# Mutating a helical minibinder against a NIPSNAP domain protein

The target was a NIPSNAP domain-containing protein from Alphaproteobacteria: MSWNVVSTIVARPNPGGAITSMGRMARAAAIMREHGVSANIGRVFYGRDFGSLVMYAGSENYEKHLTNMGAAMADPAFMALQAEISSMPASEFTDGMRVWRNIGKVDPEKYGYTSHRFYMVPAKNVQKALDMLPSVQAMAEPYNLGVNMSVSAFGTPMLMTVNYQASSLADAGKAIDGMSASPEWQQSVTDAGALGTLVGSSLVVPAM

The starting design was a 79-residue minibinder: SEELKEELEDLGRKLVKVARKMAYALYKMKESKEEGDKKGYEKYKKRYEKLNKRFQKLLKKLDKAVEEYFKERAKHDAS

Co-folded model of the target and the binder:
């Protein structure tokens, strides 16, 4: 299973629409998986996009991702699902399909609880930010967090995320308590602040 | 639970298969109508109706499975 290139789609359920919206996300994920795209669904518990469902759709590289996602969207089952959504809306799609390049590997089945930290990073600083990944991974390791980074390919120019992934809400909380008080974290925040501006954060819990 | 996750995934796959068959039946109905083939039209209309009943049953099962999953997550996240 490969998550080197990932699409994200965010939907905020209408009042009373959460069950229908989640079921539709599960149906979309099934179509994507049949076309060779990995798919996971999360729920935003805190921060940016609170209360929304997030589809994560992953592939090995851009060629496979764009080809296989195109095939999935042309599937008669997907076209029928889109027609159903249009005629009987259950959510608002508040963030369209973005495509990200991921750097670093984290097992989403093992570390399903993800804290996203969103940065605006000028192009001249992107490689410098990516070069921080090993030190951020080393800083997070004592707290049992997996870390990778995402760079926007289609979506908001200069947007990057640092993704801290835990095995539970309790572990995420313990990590925040311990790590946020550490000198290593303070230095990491200072170093990141020299490269870009933190513009949002979220905590996403696994749904599927 | 892993059992509910597997059930959700299985129901998703079943719904996809039925939706593809329904799309094919609708296509054949359109083709039959354009060719003036009344027998073909009624054949595929009946097939579509049968598939739609199965689709609706699977949707109800999916809704129940999603609801049960939300209950499990609420208990887990509250503990």

The site centered on a target helix bearing Ile19, Met22, Gly23 and Arg27. The binder's first helix also reached target Asp75, Ala77 and Met208, while its second extended to strands carrying Phe45 and Tyr113. All structures and outcomes here reflect a prediction model's view of the interface, not laboratory measurements. Each step mutated the binder, starting from and compared with the best design so far.

## Step 1: Asp77→Ile

Binder Asp77, late in the second helix, rested against target Phe45 and Leu169. With isoleucine there, the design was far less likely to bind, by the model, and was set aside. No reliable pose emerged, but the site may favor an acidic group despite its hydrophobic neighbors.

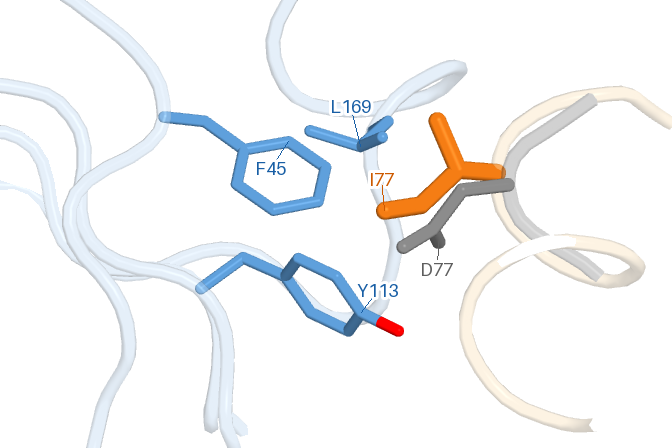
Asp77→Ile overlaid on the earlier pose, with the old side chain gray, the new one orange, and target Phe45, Tyr113 and Leu169 blue. Throughout, dashed lines are the polar contacts of just the one model drawn; only those that persist from model to model count as bonds in the text.

## Step 2: Gly12→Asn

Gly12, in the binder's first helix, only grazed target Ala30. Asparagine was predicted to destabilize the complex severely and was dropped. The binder could not be placed with confidence; perhaps the amide was too large or polar to sit so near the target helix.

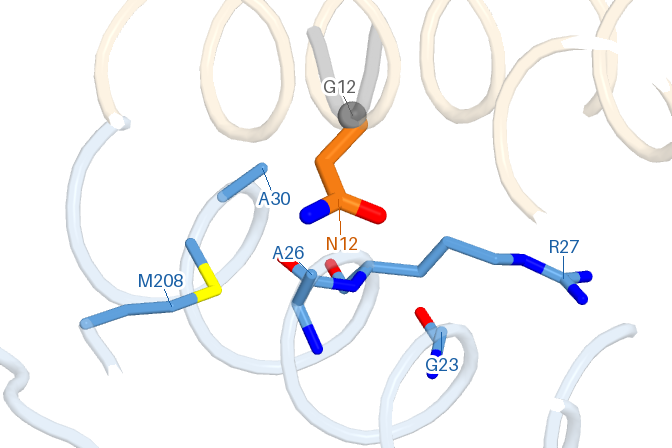
Gly12→Asn overlaid on the earlier pose, near target Ala26, Arg27 and Ala30.

## Step 3: Leu59→Pro

Binder Leu59 lay against target Arg27. Proline made binding much less likely, by the model, so leucine stayed. The pose was uncertain, but proline lacks a backbone amide hydrogen and probably disrupted the second helix.

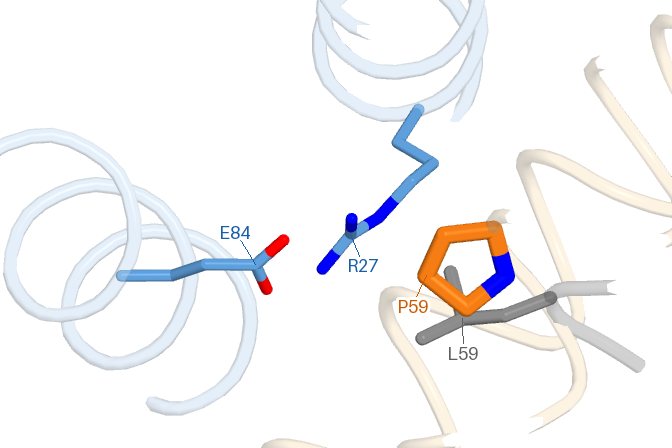
Leu59→Pro overlaid on the earlier pose, near target Arg27 and Glu84.

## Step 4: Leu62→Tyr

From the second helix, binder Leu62 covered target Gly23 and Arg27. Tyrosine was predicted to destabilize the complex greatly and was discarded. It gave no dependable pose, possibly because the ring could not fit where the helices met closely.

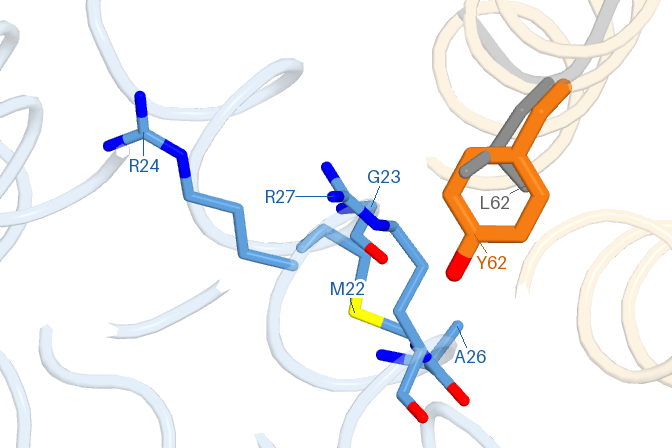
Leu62→Tyr overlaid on the earlier pose, near target Gly23 and Arg27.

## Step 5: Asp63→Met

The neighboring binder residue, Asp63, touched target Ile19. The methionine variant was less likely to bind, by the model, and was not kept. With no trustworthy pose, the contacts offered no explanation.

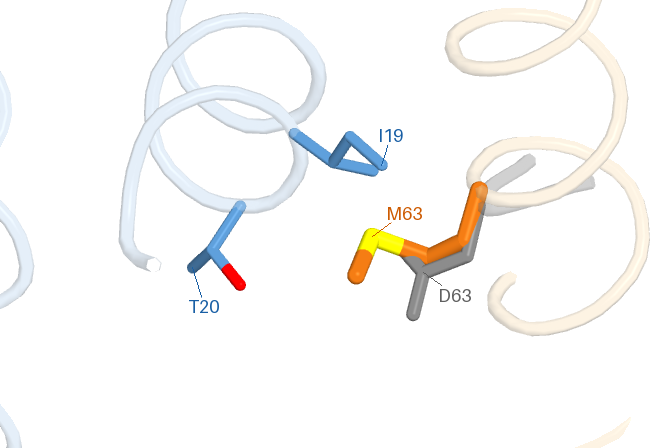
Asp63→Met beside target Ile19 and Thr20.

## Step 6: Asp77→Leu

Leucine next replaced binder Asp77, beside target Phe45 and Leu169. Strong destabilization was predicted, and aspartate remained. Again the pose was unresolved. The similar results for leucine and isoleucine suggested that losing the carboxylate mattered more than side-chain branching.

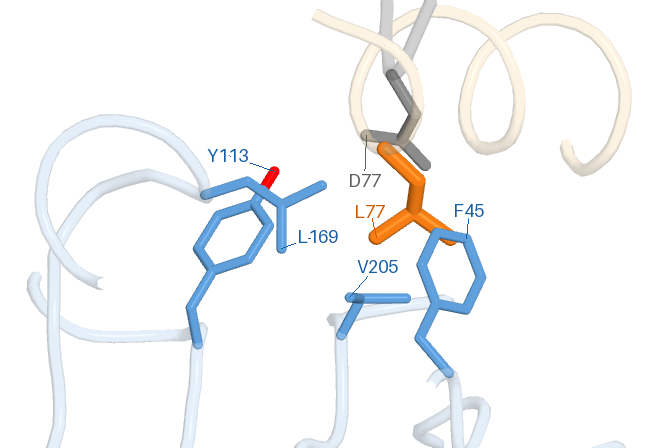
Asp77→Leu overlaid on the earlier pose, near target Phe45, Tyr113 and Leu169.

## Step 7: Leu15→Trp

Binder Leu15, in the first helix, leaned on target Arg27. Tryptophan made the design more likely to bind, by the model, and was carried forward. Its ring retained Arg27 and reached target Ile31 and Ala77, while binder Val16 and Ala23 picked up target Ala30 and Pro76, respectively. Broader burial may have helped in this background.

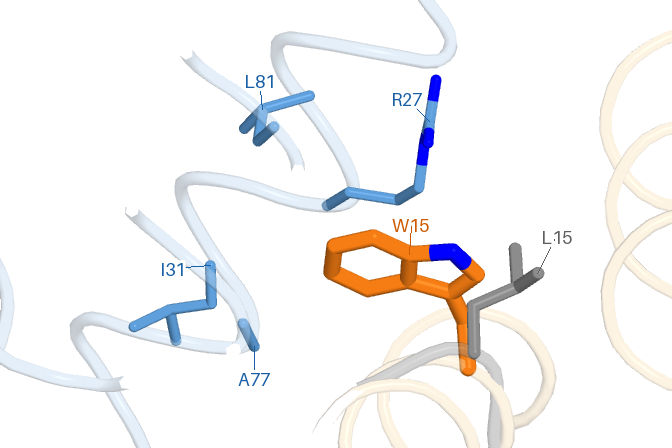
Leu15→Trp among target Arg27, Ile31, Ala77 and Leu81.

## Step 8: Leu8→Val

Earlier in that helix, binder Leu8 contacted target Met208. Valine was predicted to stabilize the complex and joined Trp15 in the best design so far. It still touched Met208. Binder Asp77 gained a hydrogen bond to target Tyr113 but left Phe45, and binder Trp15 lost target Ile31. The shorter side chain may have let the binder settle differently.

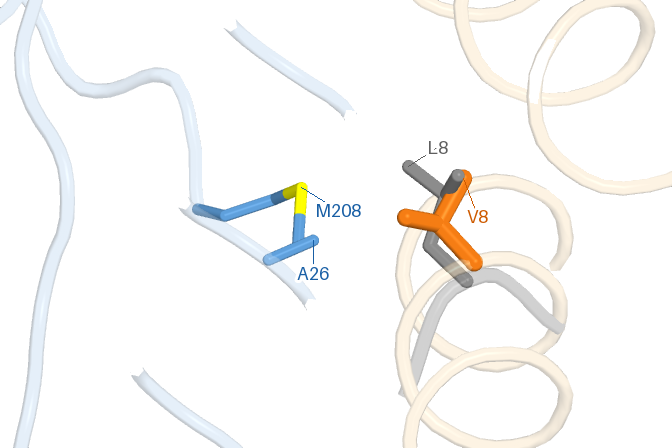
Leu8→Val beside target Ala26 and Met208.

## Step 9: Leu62→Arg

Binder Leu62, over target Gly23 and Arg27, was changed to arginine. Binding became far less likely, by the model, and leucine was retained. No convincing pose was found. As with tyrosine, bulk was a plausible cause, perhaps compounded by repulsion from target Arg27.

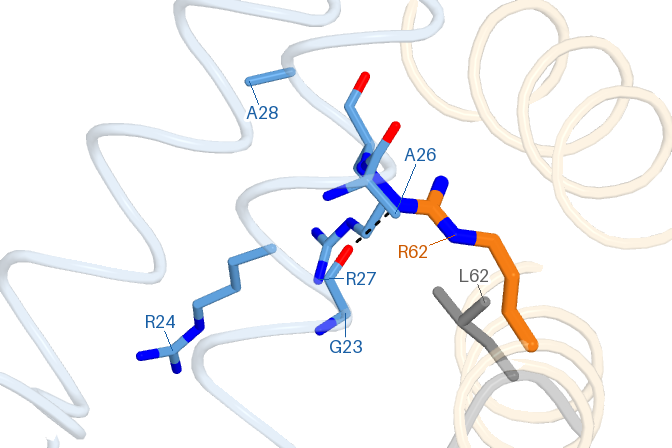
Leu62→Arg near target Gly23, Arg24 and Arg27.

## Step 10: Val66→Met + Phe70→Tyr

In the second helix, binder Val66 and Phe70 shared target Ile19 and Met22, and Phe70 also touched target Ala18. The pair of mutations was predicted to destabilize the complex markedly and was rejected.

Both new residues kept Met22 but lost Ile19. Met66 reached target Met208 and Tyr70 hydrogen-bonded to target Arg43, while binder Tyr69 lost its bond to the backbone of target Ala207. Uncovering Ile19 may have outweighed the gains, though neither mutation was tested alone.

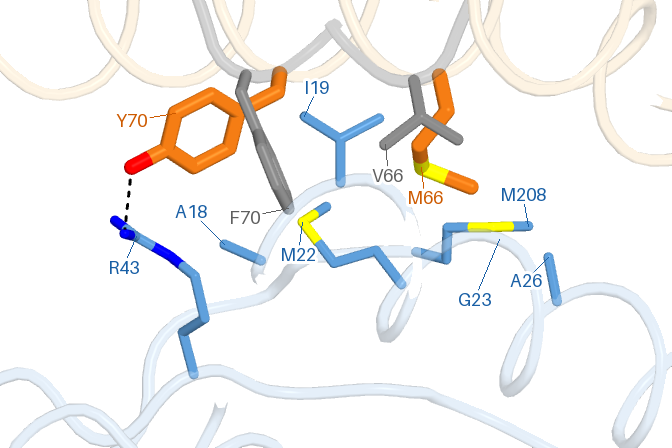
Val66→Met + Phe70→Tyr near target Ile19, Met22, Arg43 and Met208.

## Step 11: Gly12→Ala

Binder Gly12 now lightly brushed target Arg27 and Ala30. With alanine, the design was more likely to bind, by the model, and became the best design so far. Ala12 nestled against target Ala26 and Arg27. Binder Arg73 gained a hydrogen bond to the backbone of target Pro206, although binder Val16 lost target Ala30. A methyl group probably filled a space too tight for asparagine, and alanine also favors helix formation.

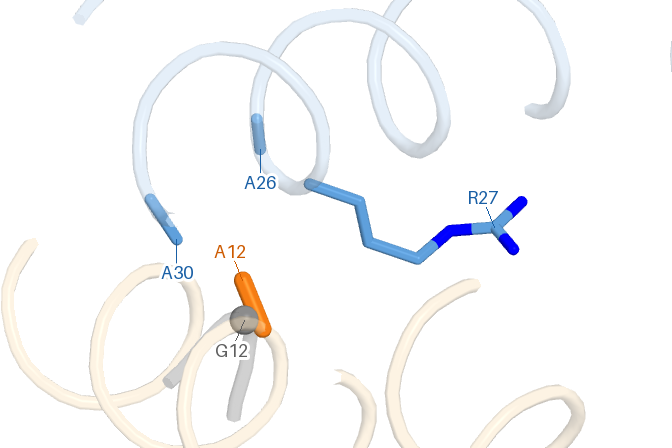
Gly12→Ala facing target Ala26, Arg27 and Ala30.

## Step 12: Asp77→Glu

Binder Asp77 hydrogen-bonded to target Tyr113 and touched Leu169. Glutamate left predicted stability essentially unchanged and was not adopted. It traded the Tyr113 bond for a salt bridge to target Arg43 and lay against target Phe45 and Leu169. Preserving the carboxylate may explain why it was tolerated.

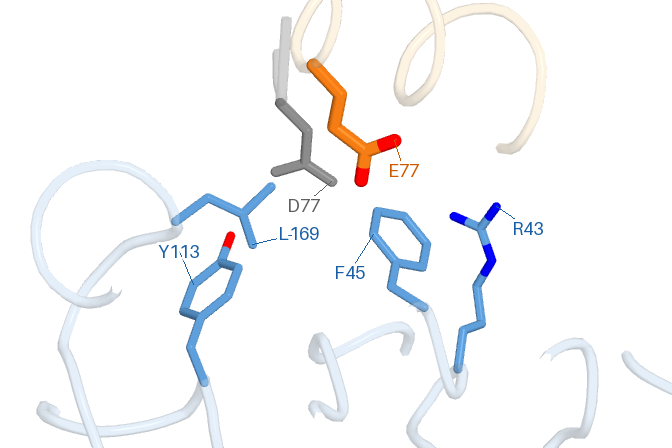
Asp77→Glu among target Arg43, Phe45, Tyr113 and Leu169.

## Step 13: Trp15→Leu + Tyr69→Leu

Binder Trp15 spanned target Arg27, Ala77 and Leu81. In the second helix, Tyr69 touched target Ala207 and Met208 and hydrogen-bonded to the Ala207 backbone. Together, the mutations were predicted to stabilize the complex, and both were kept.

Leu15 retained only Arg27 and Leu69 only Met208, while binder Ala23 and Leu59 lost target Pro76 and Arg27, respectively. These reduced contacts did not explain the gain, and neither mutation could be credited separately.

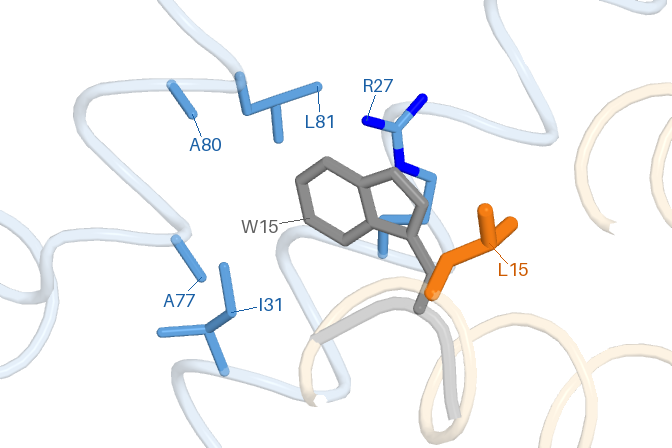
Trp15→Leu near target Arg27, Ala77 and Leu81.

## Step 14: Arg20→Met

Binder Arg20, in the first helix, formed salt bridges with target Glu34 and Asp75. By the model, the methionine variant was far less likely to bind, so arginine stayed. Met20 rested on target Pro76 and Ala77, but the bridges vanished, as did that between binder Glu9 and target Arg33. Nonpolar contact apparently could not replace the charge pairing.

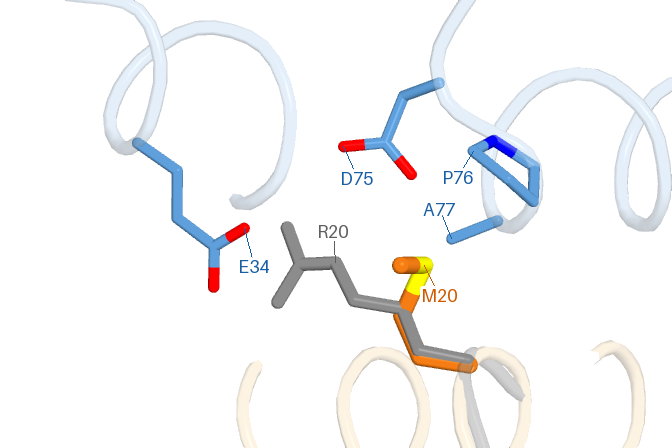
Arg20→Met near target Glu34, Asp75, Pro76 and Ala77.

## Step 15: Val66→Phe + Arg73→Leu

Binder Val66 sat on target Ile19 and Met22, while binder Arg73 hydrogen-bonded to target Tyr113 and the Pro206 backbone. The combination was predicted to destabilize the complex sharply and was dropped.

Phe66 spread onto target Gly23, Ala26 and Met208, but Leu73 made only glancing contacts, and binder Lys5 and Leu69 lost Met208. Crowding at position 66, the missing hydrogen bonds, or both could have been responsible.

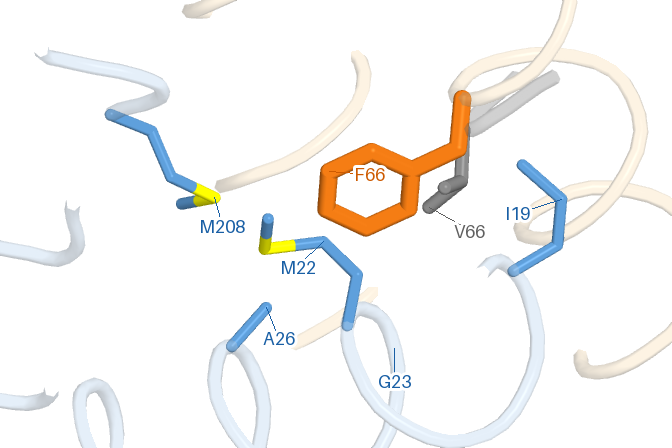
Val66→Phe among target Ile19, Met22, Gly23, Ala26 and Met208.

## Step 16: Asp77→Glu

Binder Asp77, still bonded to target Tyr113 and touching Leu169, was replaced by glutamate in the newer background. The variant was about as likely to bind, by the model, and aspartate was retained. This time Glu77 kept the Tyr113 bond and added contact with target Phase45, while binder Arg73 lost its bond to target Pro206. The changes may have offset one another.

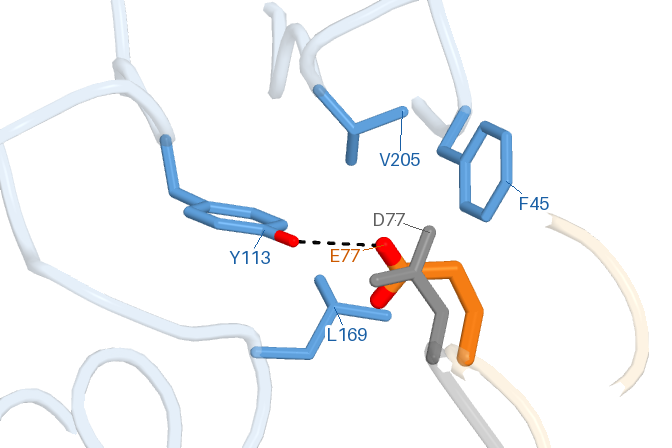
Asp77→Glu beside target Phe45, Tyr113 and Leu169.

## The resulting design and the target's preferences

The best design overall came from step 13 and carried Leu8→Val + Gly12→Ala + Tyr69→Leu. By the model, it was far more likely to bind than the start, and its interface was predicted with confidence.

Its sequence was: SEELKEEVEDLARKLVKVARKMAYALYKMKESKEEGDKKGYEKYKKRYEKLNKRFQKLLKKLDKAVEELFKERAKHDAS

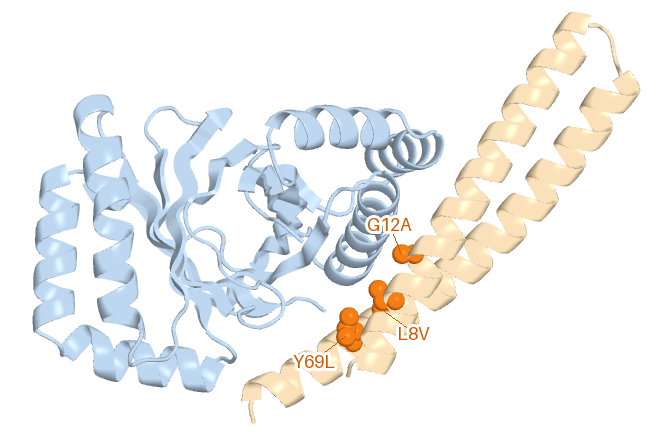
The final complex, with the target pale blue, the binder pale orange, and side chains that differ from the start as orange spheres.

The predictions favored compact nonpolar side chains at the center of the interface: binder Ala12 against target Ala26 and Arg27, binder Leu62 over target Gly23, and binder Val8 beside target Met208. Binder Val66 and Phe70 covered target Ile19 and Met22, although both were varied only in paired mutations. Leucine at binder position 69 was favored together with leucine at 15, where tryptophan had helped earlier.

Around this core, the predictions favored charged binder residues: Arg20 facing target Glu34 and Asp75, and either acidic residue at position 77, near target Tyr113, which binder Arg73 also engaged. They disfavored asparagine at binder position 12, proline at 59, larger residues at 62, methionine at 63, and hydrophobic replacements at 20 or 77, as well as both pairs that enlarged residue 66.